# Antibody side chains against a Methanosarcina DUF2769 protein

The antibody covers a patch of helix and adjoining loop on a DUF2769 domain-containing protein from Methanosarcina. The surface mixes tyrosines and other hydrophobic side chains with charged residues and exposed backbone. The structures and binding effects described here may be plausible, but all are predictions rather than measurements.

Target sequence: MGRDSSTKEKGSVTHGNKNITSEKCTDFTVPYVGENISRCKCPECPVQADSPCAQDKIKSSREAMEYMPAGDIPYPEYIPGVYCAKGKSQCKDLNFDRQCICDSCDVWKEYGLKDADPNNHFCQHGRAT

Starting Fv: VH: QITLKESGPTLVKPTQTLTLTCTFSGFSLKKSFVLVSWIRQPPGKALEWLASIDLLDEKFNNPSLKSRLTVTKDTSKNQVVLTMTNMDPVDTATYYCARANVGQSALQALDIWGQGTLVTVSS VL: DIQMTQSPSSLSTSVGDRVTITCRASQDISDDLAWYQQKPGKAPKLLIYAADNLASGVASRFSGSGSGTDFTFTISSLQPEDVATYFCQQSDFKSRTFGQGTKLEIK

Co-folded model of the target and the binder:
């Protein structure tokens, strides 16, 4: 369960009723939670591959993430990922011309981010909305 | 049980360089999202933050003392080291190390402190 | 470079009284503020983090409030063991400036 309440994850919106709203289509909030951190593909993303800033974060945080106690949520600046939840990367040396792999990410798929704005390159453009 | 302990000289002469070591027990600097800070307190006076270092070796220094301070980390010894140059009698204080658990993103406060060590600077 | 101004600098009051200490930041620090208690001869102890969250194991008579630039620390009913100096602090990665402290005594 990729996170919180089923209400929030309710993907199937328009059941042909009169009160058709875009609430589901406009609510692309990704929770900053341990499950989404662990599923995130950003550490493997080519956009970050040649960034010393991002690679240092990946290297330094690897063991700490592996041994992180259940329920702990690291301060976002230490996580080289989940930009869809937390906003732009603070690294200034990312290569945005490289291939973004958000479409292979289970978080991206679960929260329907194909239809969000932005819908990829969250590290560059900020969190999904 | 998590403990921090400051060690180093208790008496230094003016102009000398002070080196203090903070040793951690009960958790691993390498395997933890932590930020370690050095704080001092002159006798009877307020606390003064000196410097911090985090998991990523990012360093943060009090601007008024920046040129005098170096903070480093040795994860193999589970230690953080403060170096402060050009000591003066006004630097006489109790020196503390303390940590913030930044693996809990709401907790940036210093939740564990060492006992402190008094460093006297006199001629 | 941020300044934390704490008030009052000292306070003398009776057991059972409500105690209020204020802290003002020189610029907006959101809720990145902590309160510490320091008894004579001891290291500081964290009481409140993120402006209004009680640290683990801290008595419920202690509380904090505020955001932005103006913060308040309260002891709802002063106890004898609360004699100490209290410090506010901006709790941020880049700056950890302390207030000047408030010395609390019992009449």

Binder residues carry H: for the heavy chain or L: for the light chain, and unprefixed residues belong to the target. Numbering runs sequentially along each chain rather than following an antibody scheme.

At the start, CDR-H1 lies against the helix around Ala64, CDR-H2 meets Lys57 and Tyr78, and CDR-H3 pairs its backbone with that of Ile73 and Tyr75. The light chain joins in through CDR-L3. Each mutant is built on and compared with the reference, meaning the best design so far.

## 1. H:L56Y

H:Leu56 in CDR-H2 rests against Lys57 and Tyr78. With tyrosine here, predicted affinity is higher, and the mutant becomes the reference.

H:Tyr56 keeps those contacts, reaches Ser60 and hydrogen-bonds to the Tyr78 backbone. A ring that packs while offering a polar group probably suits this spot. The binder also shifts, so the gain may not be wholly local: H:Phe33 trades Ile79 for Met68, H:Gln104 gains packing and a backbone hydrogen bond with Ile73, and H:Lys30 loses its salt bridge to Glu63.

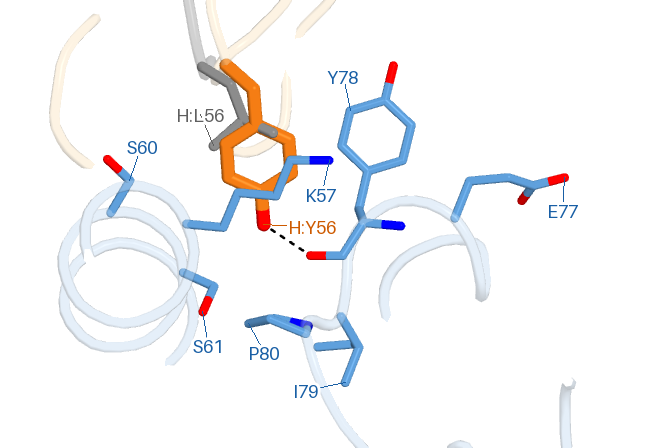
H:L56Y is shown with the old side chain in gray, the new one in orange, and target residues including Lys57, Ser60 and Tyr78 in blue. Only one of the repeated predictions is pictured each time, with dashes for its possible hydrogen bonds; the text goes by what most predictions agree on, which may be fewer bonds.

## 2. H:S32F

H:Ser32 in CDR-H1 only grazes Ala64. The phenylalanine mutant is expected to be a much weaker binder, so serine stays.

The complex cannot be modelled reliably, which leaves no new contacts to inspect. One possibility is that the ring has no room and distorts the loop carrying H:Phe33.

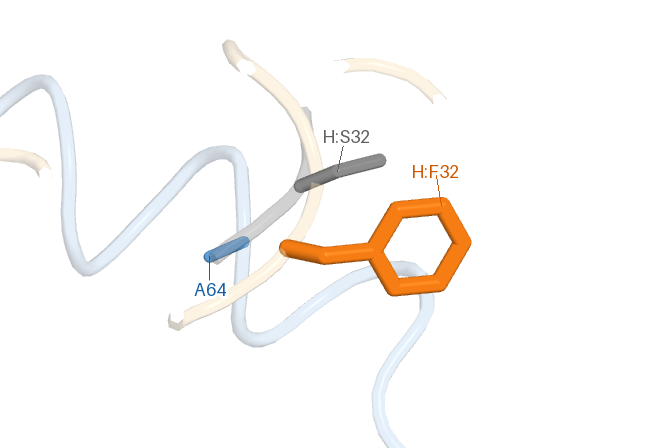
H:S32F is shown beside target Ala64.

## 3. H:G103T

H:Gly103 in CDR-H3 has no side chain and makes only glancing contact with the stretch from Asp72 to Tyr75. Predicted affinity is higher with threonine, and the swap is carried forward.

H:Thr103 nestles against Met68, Asp72 and Pro74 and hydrogen-bonds to Asp72. It seems to fill a small space, with a methyl group for the hydrophobic neighbors and a hydroxyl for the acid.

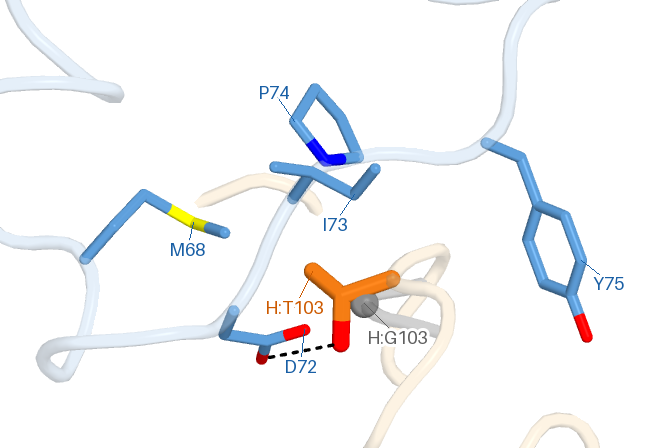
H:G103T is shown with target Met68 and Asp72 through Tyr75.

## 4. H:L55I + H:Q108N

H:Leu55 in CDR-H2 brushes Ser60 and Ala64, while H:Gln108 in CDR-H3 leans on Tyr75. The double mutant is expected to be a stronger binder, and both swaps enter the reference.

H:Ile55 sits against Ser60 and Tyr78, and the shorter H:Asn108 still reaches Tyr75. Branching nearer the backbone could improve the fit at 55, and a shorter amide has less flexibility to lose at 108. This mutant alone cannot separate the two.

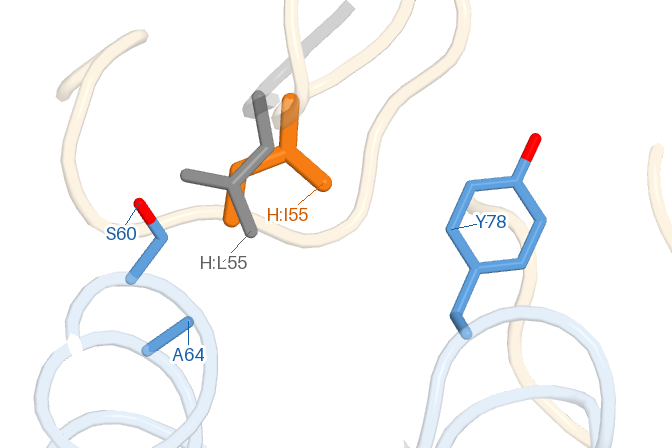
H:L55I is shown with target Ser60, Ala64 and Tyr78.

## 5. H:L107V

H:Leu107 in CDR-H3 touches Lys10, and its backbone hydrogen-bonds to Tyr75. Valine leaves predicted affinity essentially unchanged, and the reference keeps leucine.

H:Val107 makes no consistent contact with the target, though H:Ser105 now packs against Asp72. Either the leucine contacts are worth little or the neighbor makes up for them.

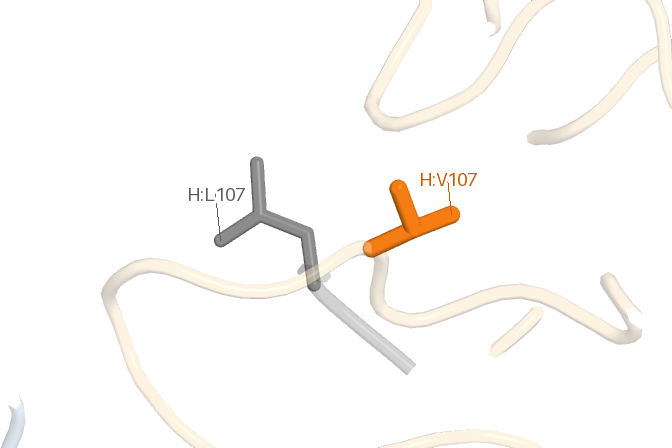
H:L107V is shown with the old binder laid onto the new pose and no target residue near enough to draw.

## 6. H:Y56W + L:F93A

H:Tyr56 contacts Lys57, Ser60 and Tyr78, including the Tyr78 backbone, while L:Phe93 in CDR-L3 lies against Glu77. Predicted affinity is much lower for this pair, and neither swap is kept.

The binder changes position. H:Trp56 meets Lys57, Glu77, Tyr78 and Ile79 and hydrogen-bonds to Ser61 instead of the Tyr78 backbone, while L:Ala93 has no lasting contact. The bulky indole may push the binder out of place, the alanine may leave a gap, or both.

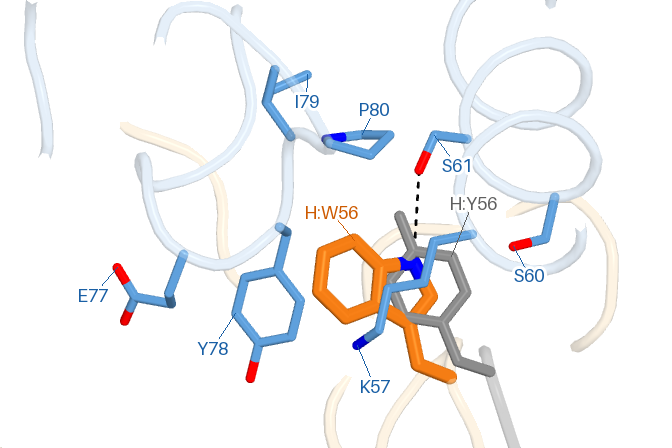
H:Y56W is shown among target Lys57, Ser61, Glu77, Tyr78 and Ile79.

## 7. L:F93I

L:Phe93, which rests on Glu77 in the reference, now changes alone. The isoleucine mutant is expected to be a stronger binder and takes over as the reference.

L:Ile93 packs against Tyr75, probably a better partner for a hydrocarbon side chain than charged Glu77. Elsewhere, H:Lys30 regains contact with Glu63 and H:Ser105 settles against Asp72, which may also help.

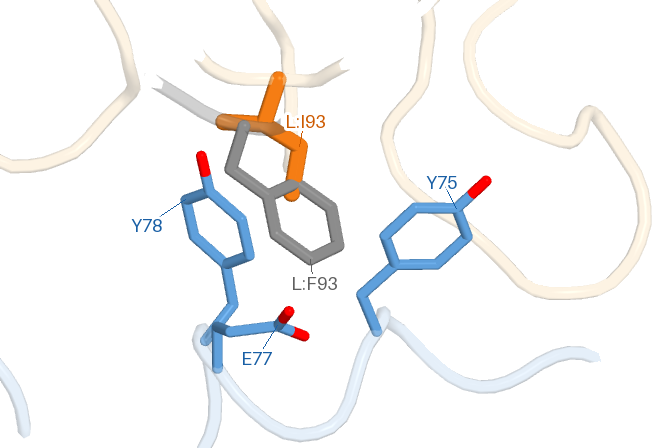
L:F93I is shown with target Tyr75, Glu77 and Tyr78.

## 8. H:T103Y

H:Thr103 sits against Met68 and Pro74 and hydrogen-bonds to Asp72. With tyrosine in its place, predicted affinity is lower, so threonine remains.

H:Tyr103 touches Met68, Pro69 and Asp72 but loses Pro74 and the hydrogen bond. The packing of H:Lys30 on Glu63 and H:Ser105 on Asp72 also goes. Tyrosine has a hydroxyl too, but likely holds it too far out to do the same job.

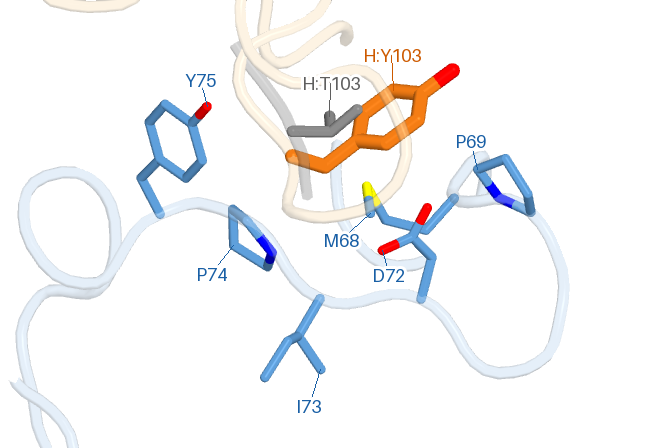
H:T103Y is shown near target Met68, Pro69, Asp72 and Pro74.

## 9. H:T103W

Tryptophan replaces the same threonine, with its Met68 and Pro74 packing and its bond to Asp72. This mutant is expected to be a weaker binder, and the reference stands.

H:Trp103 reaches Met68 and Pro69 but engages neither Asp72 nor Pro74. H:Lys30 also loses Glu63, H:Ile55 loses Ser60, and H:Val102 stops packing against Tyr75. Such scattered losses suggest that a large ring keeps the binder from seating closely.

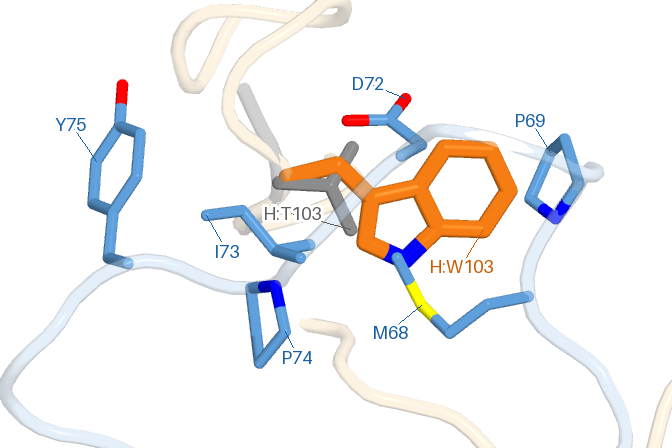
H:T103W is shown near target Met68, Pro69, Asp72 and Pro74.

## 10. H:K31M + H:F33L

In CDR-H1, H:Lys31 lies along Glu63 and Tyr67 and hydrogen-bonds to the latter. H:Phe33 is surrounded by Ser61, Ala64, Met65, Met68, Pro74 and Tyr78. Swapping both gives far lower predicted affinity, and the pair is dropped.

No dependable binding pose emerges. Methionine lacks lysine's charge and hydrogen-bond donor, and leucine may underfill the site of the phenyl ring, but either swap could account for the loss.

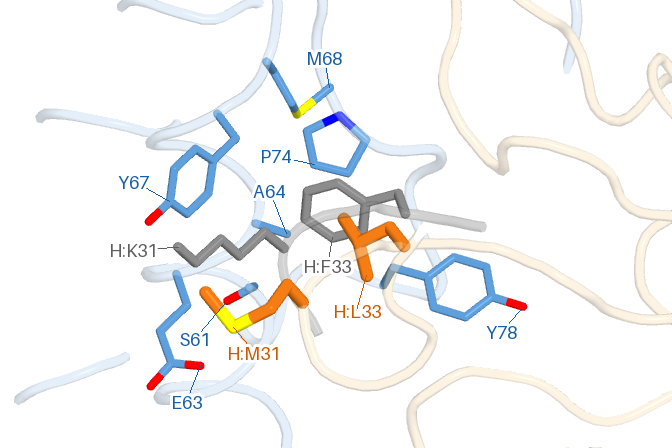
H:K31M + H:F33L is shown with target residues including Glu63, Ala64, Tyr67, Met68 and Tyr78.

## 11. H:Y56F + H:T103V

H:Tyr56 hydrogen-bonds to the Tyr78 backbone and H:Thr103 to Asp72. Each swap removes a hydroxyl while roughly preserving shape. The result is expected to be a weaker binder and is not carried forward.

H:Phe56 packs against Lys57, Ser60, Ser61 and Tyr78, and H:Val103 against Asp72, Ile73 and Pro74, but neither keeps its hydrogen bond. H:Lys30 gains a salt bridge to Glu63, while H:Ser105 loses its packing on Asp72. At least one hydroxyl probably matters, though the pair does not reveal which.

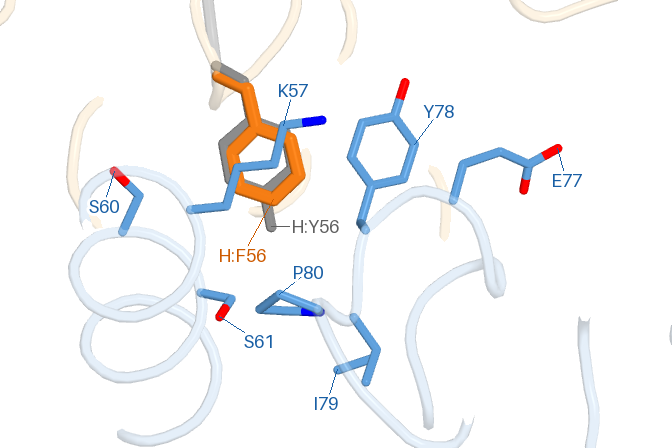
H:Y56F is shown with target Lys57, Ser60, Ser61 and Tyr78.

## 12. H:V102M

H:Val102 in CDR-H3 touches Tyr75 and Tyr78 and pairs backbone to backbone with Tyr75. Predicted affinity is lower with methionine, so valine is retained.

H:Met102 keeps the same interactions. The H:Asn108 backbone gains a hydrogen bond to Tyr75 and L:Ile93 reaches Glu77, while H:Ser105 stops packing against Asp72. These contacts do not explain the drop, though ordering a more flexible side chain may carry a cost.

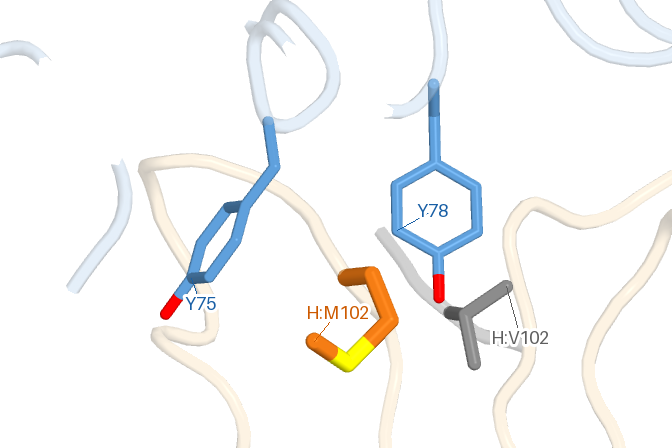
H:V102M is shown with target Tyr75 and Tyr78.

## 13. H:I55L

H:Ile55, which contacts Ser60 and Tyr78, returns to the starting leucine. Predicted affinity is about the same, and isoleucine stays in the reference.

H:Leu55 keeps Ser60 but loses Tyr78, and H:Lys30 forms a salt bridge with Glu63. This tolerance hints that H:Q108N supplies most of the gain in mutant 4, although the background now also includes L:F93I.

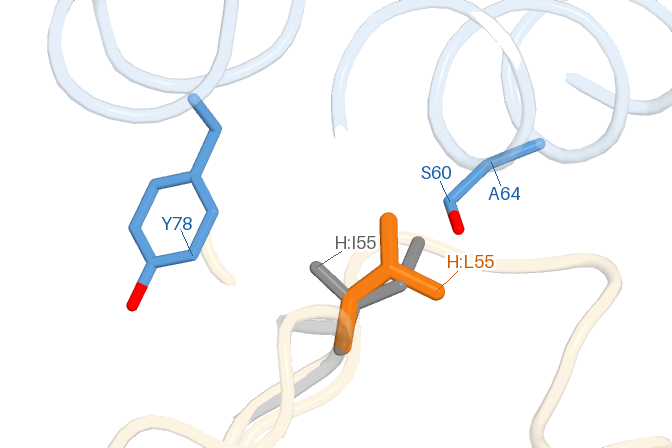
H:I55L is shown with target Ser60, Ala64 and Tyr78.

## 14. H:D54L + H:I55Y

H:Asp54 in CDR-H2 both touches and hydrogen-bonds to Tyr78, and H:Ile55 lies against Ser60 and Tyr78. This mutant is expected to be a far weaker binder, leaving the reference as it is.

Its placement on the target is too uncertain to interpret. Leucine cannot replace the carboxylate as a hydrogen-bond partner, and tyrosine may crowd the helix, but neither effect is tested alone.

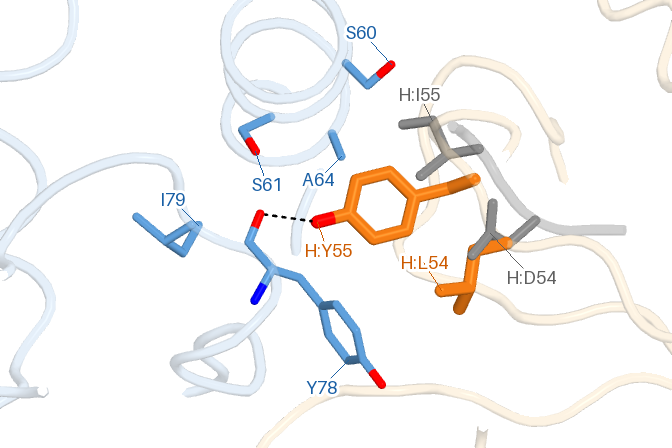
H:D54L + H:I55Y is shown with target Ser60, Ser61, Ala64, Tyr78 and Ile79.

## The best design and what the predictions favor

Mutant 7 is the best overall. It carries H:L55I + H:L56Y + H:G103T + H:Q108N + L:F93I, and its predicted affinity is much higher than that of the start.

Final Fv: VH: QITLKESGPTLVKPTQTLTLTCTFSGFSLKKSFVLVSWIRQPPGKALEWLASIDIYDEKFNNPSLKSRLTVTKDTSKNQVVLTMTNMDPVDTATYYCARANVTQSALNALDIWGQGTLVTVSS VL: DIQMTQSPSSLSTSVGDRVTITCRASQDISDDLAWYQQKPGKAPKLLIYAADNLASGVASRFSGSGSGTDFTFTISSLQPEDVATYFCQQSDIKSRTFGQGTKLEIK

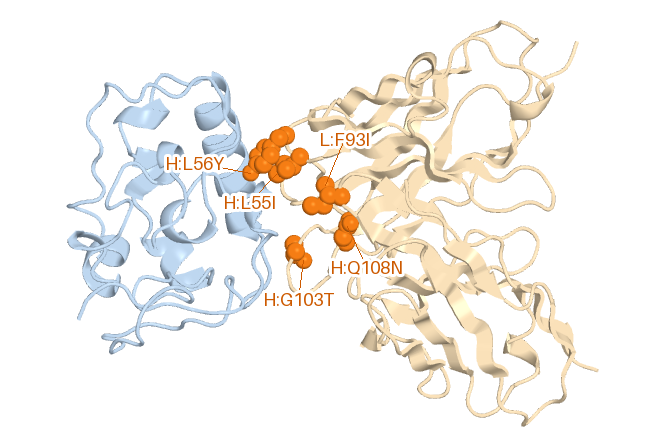
The whole final complex is shown with the target in pale blue, the binder in pale orange, and side chains that differ from the start as orange spheres.

The predictions favor a binder that gathers around Tyr75 and Tyr78. At Tyr78, that means a hydrogen-bonding H:Asp54, an aliphatic isoleucine or leucine at H:55, and the ring and hydroxyl of H:Tyr56. At Tyr75, compact side chains do well: H:Val102, L:Ile93 and probably H:Asn108. CDR-H3 holds the target loop through backbone hydrogen bonds, with small, polar H:Thr103 engaging Asp72, while H:107 accepts leucine or valine. Along the helix, the best model keeps aromatic H:Phe33 in its hydrophobic site and H:Lys31 against Glu63 and Tyr67.

The predictions disfavor phenylalanine at H:32, large aromatics at H:103 and methionine at H:102. They also warn against the paired swaps that remove hydrogen-bonding groups facing Tyr67, Asp72 or Tyr78, although the individual costs remain unresolved.